# Mutating a nanobody against a Hymenobacter STAS/SEC14 domain protein

The starting design is a 116-residue nanobody that sits against a mostly helical patch of its target, a STAS/SEC14 domain-containing protein from Hymenobacter.

Target: MASSSRLDIQYRPDLDVLTVRWLDALHPSLFQDDYHTILAQARTHNTTRWLIDVRRRPHPTPEMAAWAANVWLPQVVAALVPRRARLAYLISPSREEALRASPSLQNSVKAASNPNRGYDVAIFNNEGEANTWLLAE

Starting nanobody: QVQLVESGGGLVQPRGSLRLSCAASGFTFSIQAMSWYRQAPGKEREMVSTIIGYDGYTNYSDSVKGRFTISRDNAKNTVYLHMNSLKPEDTAVYYCNAYTPNGFPWGQGTQVTVSS

Here is the predicted structure of the unmutated complex.
């Protein structure tokens, strides 16, 4: 529904999953608009299962990442209460390798995955496994 | 340090009106989402209404939709809950809640009692 040549957002009603895929490089001037569009689509469908495919998206700047974590994610939590969002990030093999090699990146992922933040996050390199996790009870 | 202070509770007759206020400090109020929850004796705390910071989107539980209105005043760092057409089942302690990066702090609550 809210798709473009750069960002594909599809709701799967058979699975109750919102699938978000960046098809091209992240454009810095559109970063916040992309995230607000994702949230609007999630509210429209009242869906808590999100597949977030960042395999083709370069790493955001620290400022972008901080905004997503500190401004956007708390509003995701607020928009979906009393339900709890589950976000499966689908990453590239090269990003997975970089994560394995960096204790600081591992610590950042652990902090973002803290269940006390009001959402569940998991990282996958395989879409089938990500969907299995999203659909688990 | 985040602080949320509710006020405006009291005793009100059925079909009456009441306005609750929640004064917030210790975070960037204008961009954070805020909610009202309530807890009646012997029941679990339940969501009443939520207002989203970035676009002002509001959501309401079915039990209060059409009767209650949430609003915010960013200049005063205050969120309001306007309650109309009050019913005995609205009797509860009402809590303000903020959605911050560091957690979901609660206020101490304000009692609303609807009786005839």
């Amino acid at each position: 529904m809210a798709s473009s040549s750069r960002l594909d957002i599809q709701y799967r009603p058979d699975l109750d999953v919102l699938t978000v895929r960046w098809l091209d490089a992240l454009h810095p001037s559109l970063f916040q608009d992309d995230y607000h569009t994702i949230l609007a689509q999630a509210r429209t469908h009242n869906t808590t299962r999100w597949l977030i495919d960042v395999r083709r998206r370069p790493h955001p700047t620290p400022e972008m990442a901080a905004w997503a974590a500190n401004v956007w994610l708390p509003q995701v939590v607020a928009a979906l209460v009393p339900r709890r969002a589950r976000l499966a990030y689908l990453i590239s093999p090269s990003r997975e390798e970089a994560l394995r090699a960096s204790p600081s990146l591992q610590n950042s992922v652990k902090a973002a995955s803290n269940p006390n933040r009001g959402y569940d996050v998991a990282i996958f390199n395989n879409e089938g496994e990500a969907n299995t996790w999203l659909l688990a009870e | 340090q985040v602080q949320l202070v509710e006020s405006g509770g009291g005793l009100v007759q059925p079909r009456g009106s009441l306005r609750l206020s929640c004064a917030a400090s210790g975070f960037t109020f204008s961009i954070q989402a805020m909610s009202w929850y309530r807890q009646a004796p012997g029941k679990e705390r339940e969501m009443v209404s939520t207002i989203i910071g970035y676009d002002g989107y509001t959501n309401y539980s079915d039990s209060v939709k059409g009767r209650f209105t949430i609003s915010r005043d960013n200049a005063k760092n205050t969120v309001y809950l306007h309650m109309n057409s009050l019913k005995p089942e609205d009797t509860a302690v009402y809590y303000c809640n903020a959605y911050t990066p560091n957690g979901f702090p609660w206020g101490q609550g304000t009692q609303v009692t609807v009786s005839s």

All structures and binding effects here come from computed models of the complex, not from measurements. Residues are numbered sequentially along each chain, without an antibody numbering scheme.

In the nanobody's CDR2, T50 rests on target A78, I52 on Q75, A78 and A79, and Y54 on H36, L39 and Q75. Target R43 forms a salt bridge with binder D55 and lies against Y57. Target Q75 makes backbone hydrogen bonds with binder G53, Y54 and I31, a CDR1 residue that also touches target V71. In CDR3, Y99 covers target P74, V77, A78 and V81, P101 meets N70, and F104 lies on V77, R117 and G118.

Each mutation is made in the best nanobody so far, called the parent sequence.

1. How should the I52→V mutant rank against the parent sequence in predicted binding? Below it. Isoleucine touches target Q75, A78 and A79, whereas the valine mutant cannot be placed reliably. Valine is one carbon smaller and may leave that space underfilled. I52 stays.

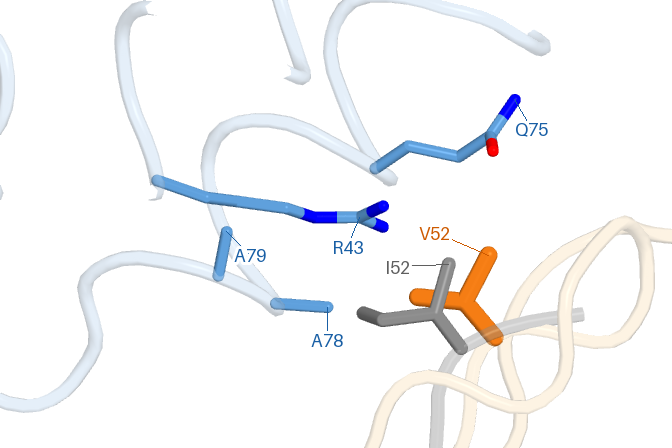
I52→V beside target R43, Q75, A78 and A79, with the old side chain gray, the new one orange and target residues blue. Throughout, dashed lines are the polar contacts of just the one model drawn; only those that persist from model to model count as bonds in the text.

2. Would Y57→L be expected to make binding worse or better? Worse. Tyrosine lies against target R43, and with leucine the model finds no convincing arrangement. A flat aromatic ring probably suits arginine's charged, planar end better than a branched aliphatic group does. The mutation is dropped.

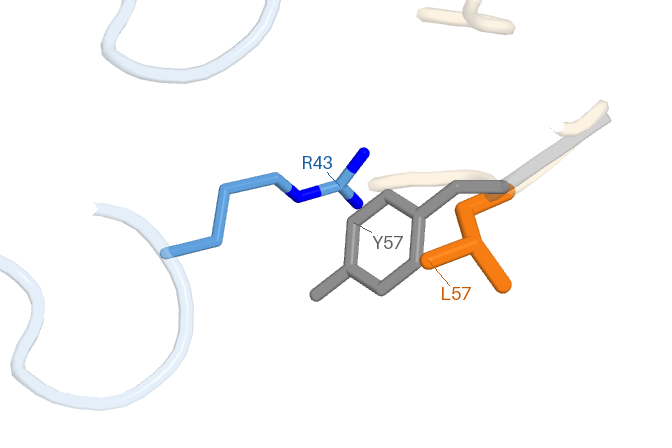
Y57→L beside target R43.

3. Is the Y57→W mutant predicted to bind better than the parent sequence, worse, or the same? Far better. Tryptophan keeps tyrosine's contact with target R43 and also reaches A79. The broader ring's coverage seems to outweigh the loss of binder I31's backbone hydrogen bond to target Q75. W57 enters the parent sequence.

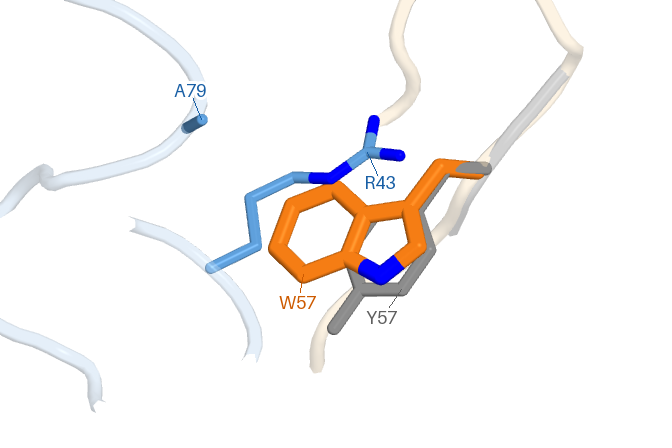
Y57→W with target R43 and A79.

4. Where does I52→Q rank in modelled binding against the parent sequence, now carrying W57? Far below it. Glutamine still touches target Q75 and hydrogen-bonds to its backbone, but gives up isoleucine's contacts with A78 and A79. Binder Y54 also loses its backbone hydrogen bond to Q75. The new polar bond is apparently poor compensation, and I52 remains.

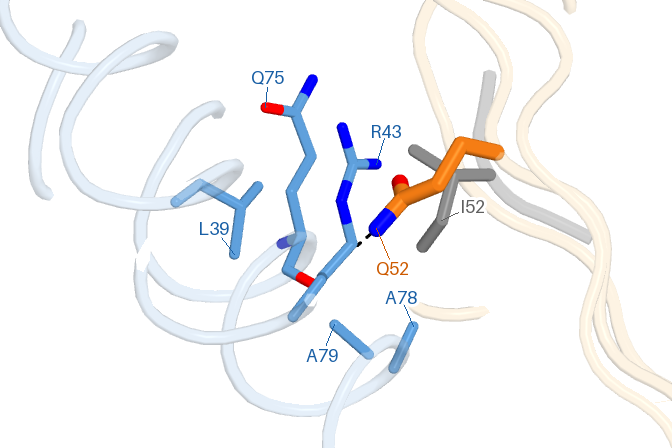
I52→Q among target L39, R43, Q75, A78 and A79.

5. Would I52→S make predicted binding worse or better? Far worse. Isoleucine's packing on target Q75, A78 and A79 gives way to an uncertain placement. Serine is probably too small and polar to cover the alanine methyl groups, and it is not kept.

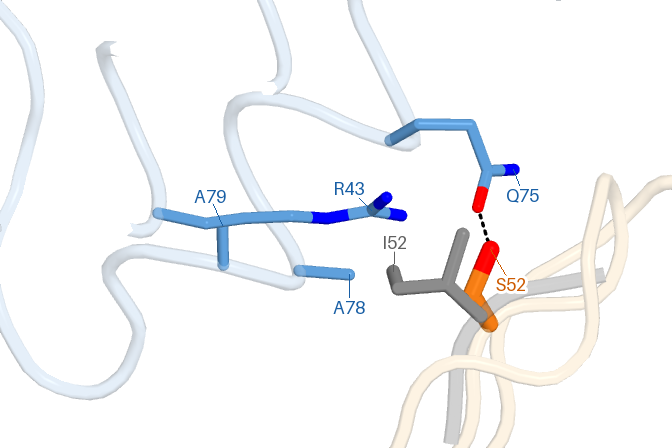
I52→S near target R43, Q75, A78 and A79.

6. Is computed binding better, worse or the same with D55→E? Far worse. Aspartate makes a salt bridge with target R43, while the glutamate mutant yields no dependable complex. Since the charge is unchanged, the extra methylene may spoil the geometry of the pair or the shape of the loop. D55 stays.

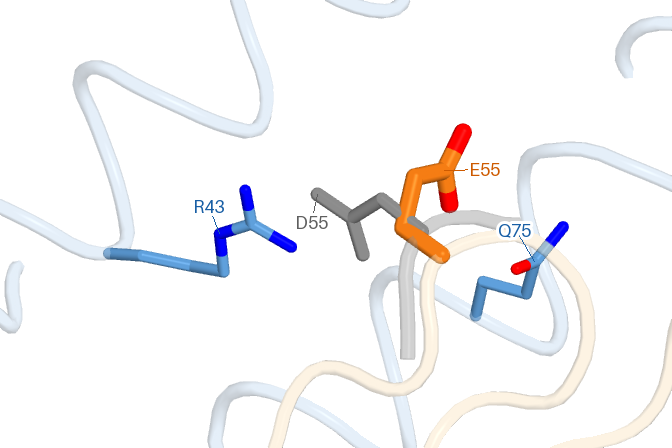
D55→E laid onto the earlier design's pose, with target R43 and Q75.

7. How should Y54→Q rank against the parent sequence in expected binding? Far below it. In the current parent sequence, tyrosine both rests on and hydrogen-bonds to target H36, and its backbone bonds to Q75. The mutant's position is unresolved. Glutamine can form hydrogen bonds too, so the missing ring is a plausible cause. Y54 is retained.

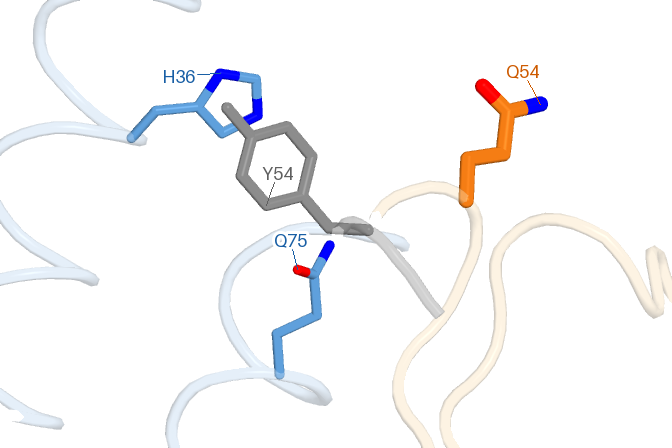
Y54→Q beside target H36 and Q75.

8. In the model, does Y99→I make the nanobody worse or better at binding? Worse. Isoleucine preserves the contacts with target P74, V77 and A78 but misses V81, and binder Y54 loses its backbone hydrogen bond to Q75. This nonpolar patch seems to reward tyrosine's longer reach, so Y99 stays.

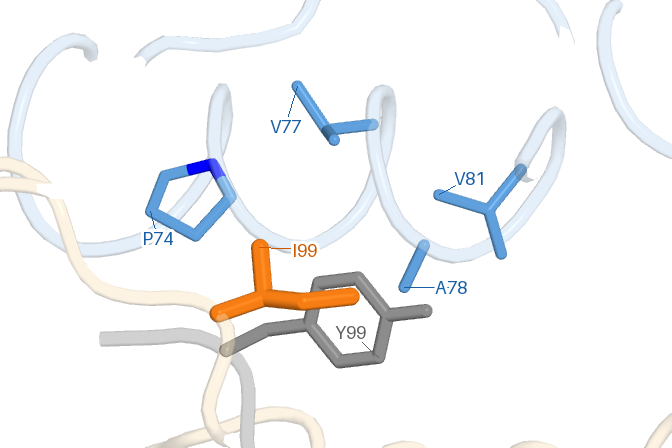
Y99→I against target P74, V77, A78 and V81.

9. Is T50→N predicted to be better for binding, worse, or the same? Far worse. Threonine's packing against target A78 is exchanged for a hydrogen bond to that residue's backbone, and binder Y54 loses its hydrogen bond to target H36. Satisfying the new amide may disturb the fit elsewhere in CDR2. The mutant is set aside.

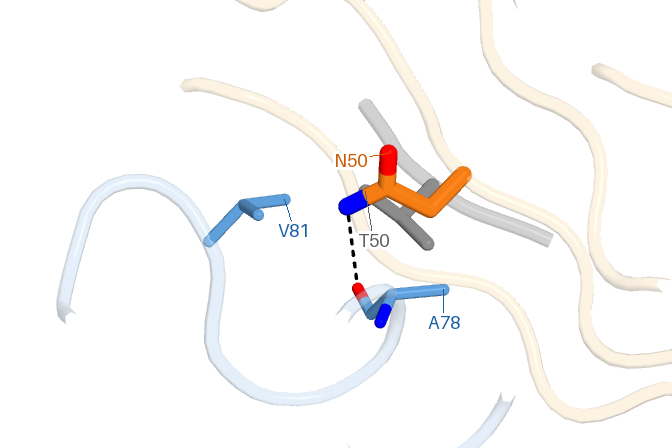
T50→N with target A78 and V81.

10. Where does the Y54→K mutant stand against the parent sequence in computed binding? Far below it. Tyrosine engages target H36 and Q75, but lysine leaves no trustworthy structure to compare. Like glutamine, this flexible side chain presumably cannot replace a flat ring with a hydroxyl held at its tip. Y54 remains.

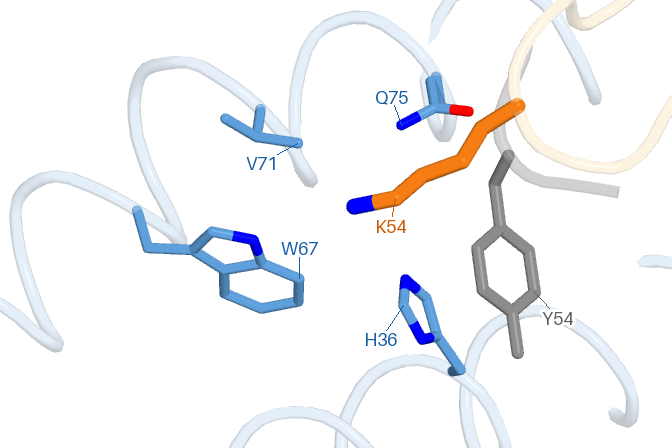
Y54→K overlaid on the earlier design's pose, with target H36, W67, V71 and Q75.

11. Would T50→I be expected to weaken binding or strengthen it? Weaken it greatly. Threonine sits against target A78, whereas the isoleucine mutant has no well-defined fit. Isoleucine and asparagine differ in polarity but are both larger than threonine, which suggests limited room here. T50 is kept.

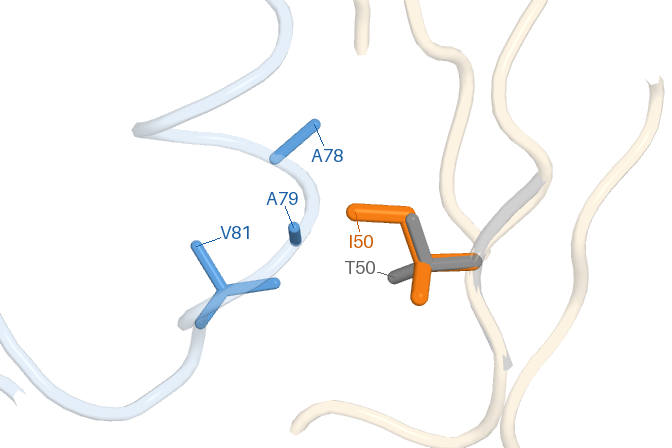
T50→I superimposed on the earlier design's pose, with target A78, A79 and V81.

12. Does I52→Y leave modelled binding better, worse or the same? Far worse. Isoleucine fits against target Q75, A78 and A79, and with tyrosine the prediction becomes unreliable. A large, rigid ring may crowd this spot. The parent sequence is unchanged.

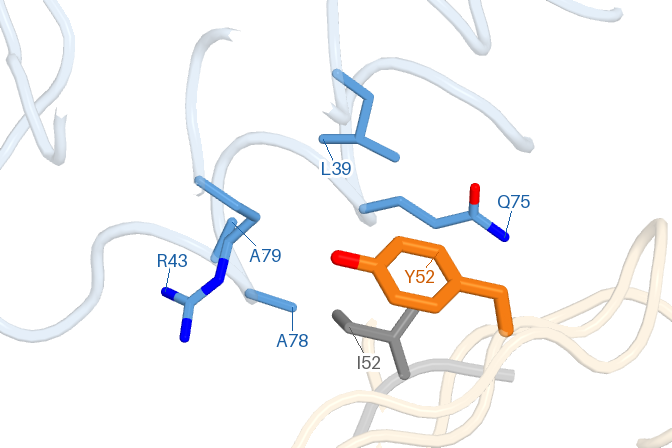
I52→Y among target L39, R43, Q75, A78 and A79.

13. How should I52→T rank against the parent sequence in predicted binding? Far below it. No clear binding arrangement replaces isoleucine's contacts with target Q75, A78 and A79. Threonine branches as isoleucine does, but it is shorter and carries a hydroxyl, likely a poor match for the alanines. It is not carried forward.

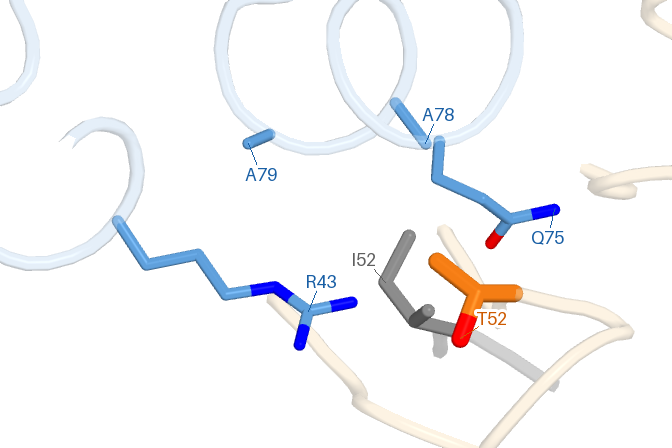
I52→T near target R43, Q75, A78 and A79.

14. Would I52→L make computed binding worse or better? Better. Leucine keeps the contacts with target Q75, A78 and A79 and adds R43, while binder I31 regains its backbone hydrogen bond to Q75. Leucine matches isoleucine in size and nonpolar character, so branching farther from the backbone probably gives the better fit. L52 joins W57 in the parent sequence.

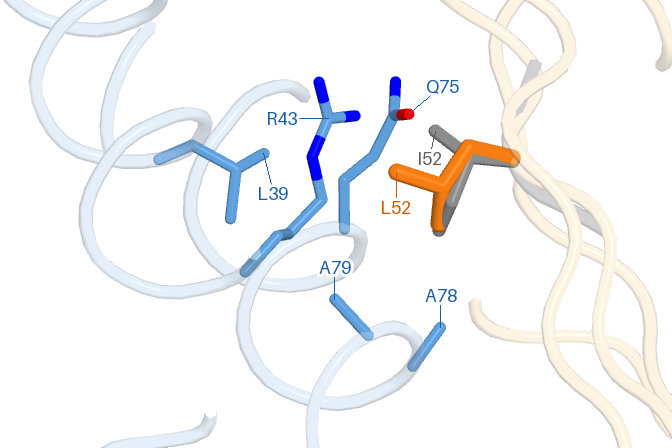
I52→L among target L39, R43, Q75, A78 and A79.

15. Is the Q32→K mutant expected to bind better than this parent sequence, worse, or the same? About the same. This CDR1 glutamine only grazes target N70 and P74, and lysine merely brushes Q75. Neither side chain appears engaged enough to matter much, and Q32 stays.

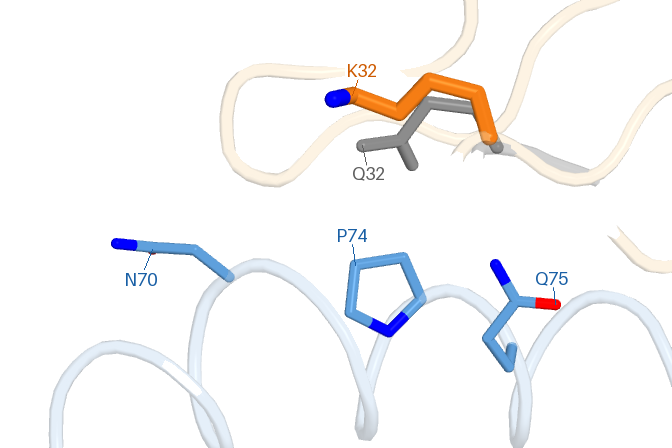
Q32→K near target N70, P74 and Q75.

The best design overall is I52→L/Y57→W. It is predicted to bind far better than the starting nanobody, although its interface is modelled with only moderate confidence.

Final nanobody: QVQLVESGGGLVQPRGSLRLSCAASGFTFSIQAMSWYRQAPGKEREMVSTILGYDGWTNYSDSVKGRFTISRDNAKNTVYLHMNSLKPEDTAVYYCNAYTPNGFPWGQGTQVTVSS

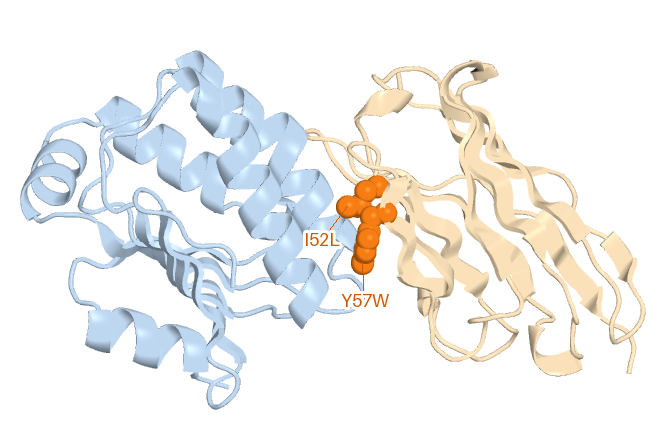
The whole final complex, with the target pale blue, the nanobody pale orange and the side chains of I52→L/Y57→W as orange spheres.

For this target, the predictions favor a closely fitted CDR2. Binder position 52 does best with a medium-sized nonpolar side chain, especially leucine, against target R43, Q75, A78 and A79. Position 57 does best with a broad aromatic ring, with tryptophan spanning target R43 and A79.

They also favor keeping the binder's compact T50 against target A78, its short, acidic D55 paired with R43, its aromatic Y54 on H36, and its Y99 reaching across to V81. The backbone hydrogen bonds to target Q75 and the contacts of binder P101 and F104 are present in the final model, though no mutant tests them directly.

The predictions argue against smaller, polar or much bulkier residues at binder position 52, larger ones at 50 and 55, and removing the rings at 54, 57 or 99. On this surface, they disfavor giving up nonpolar packing to gain a hydrogen bond.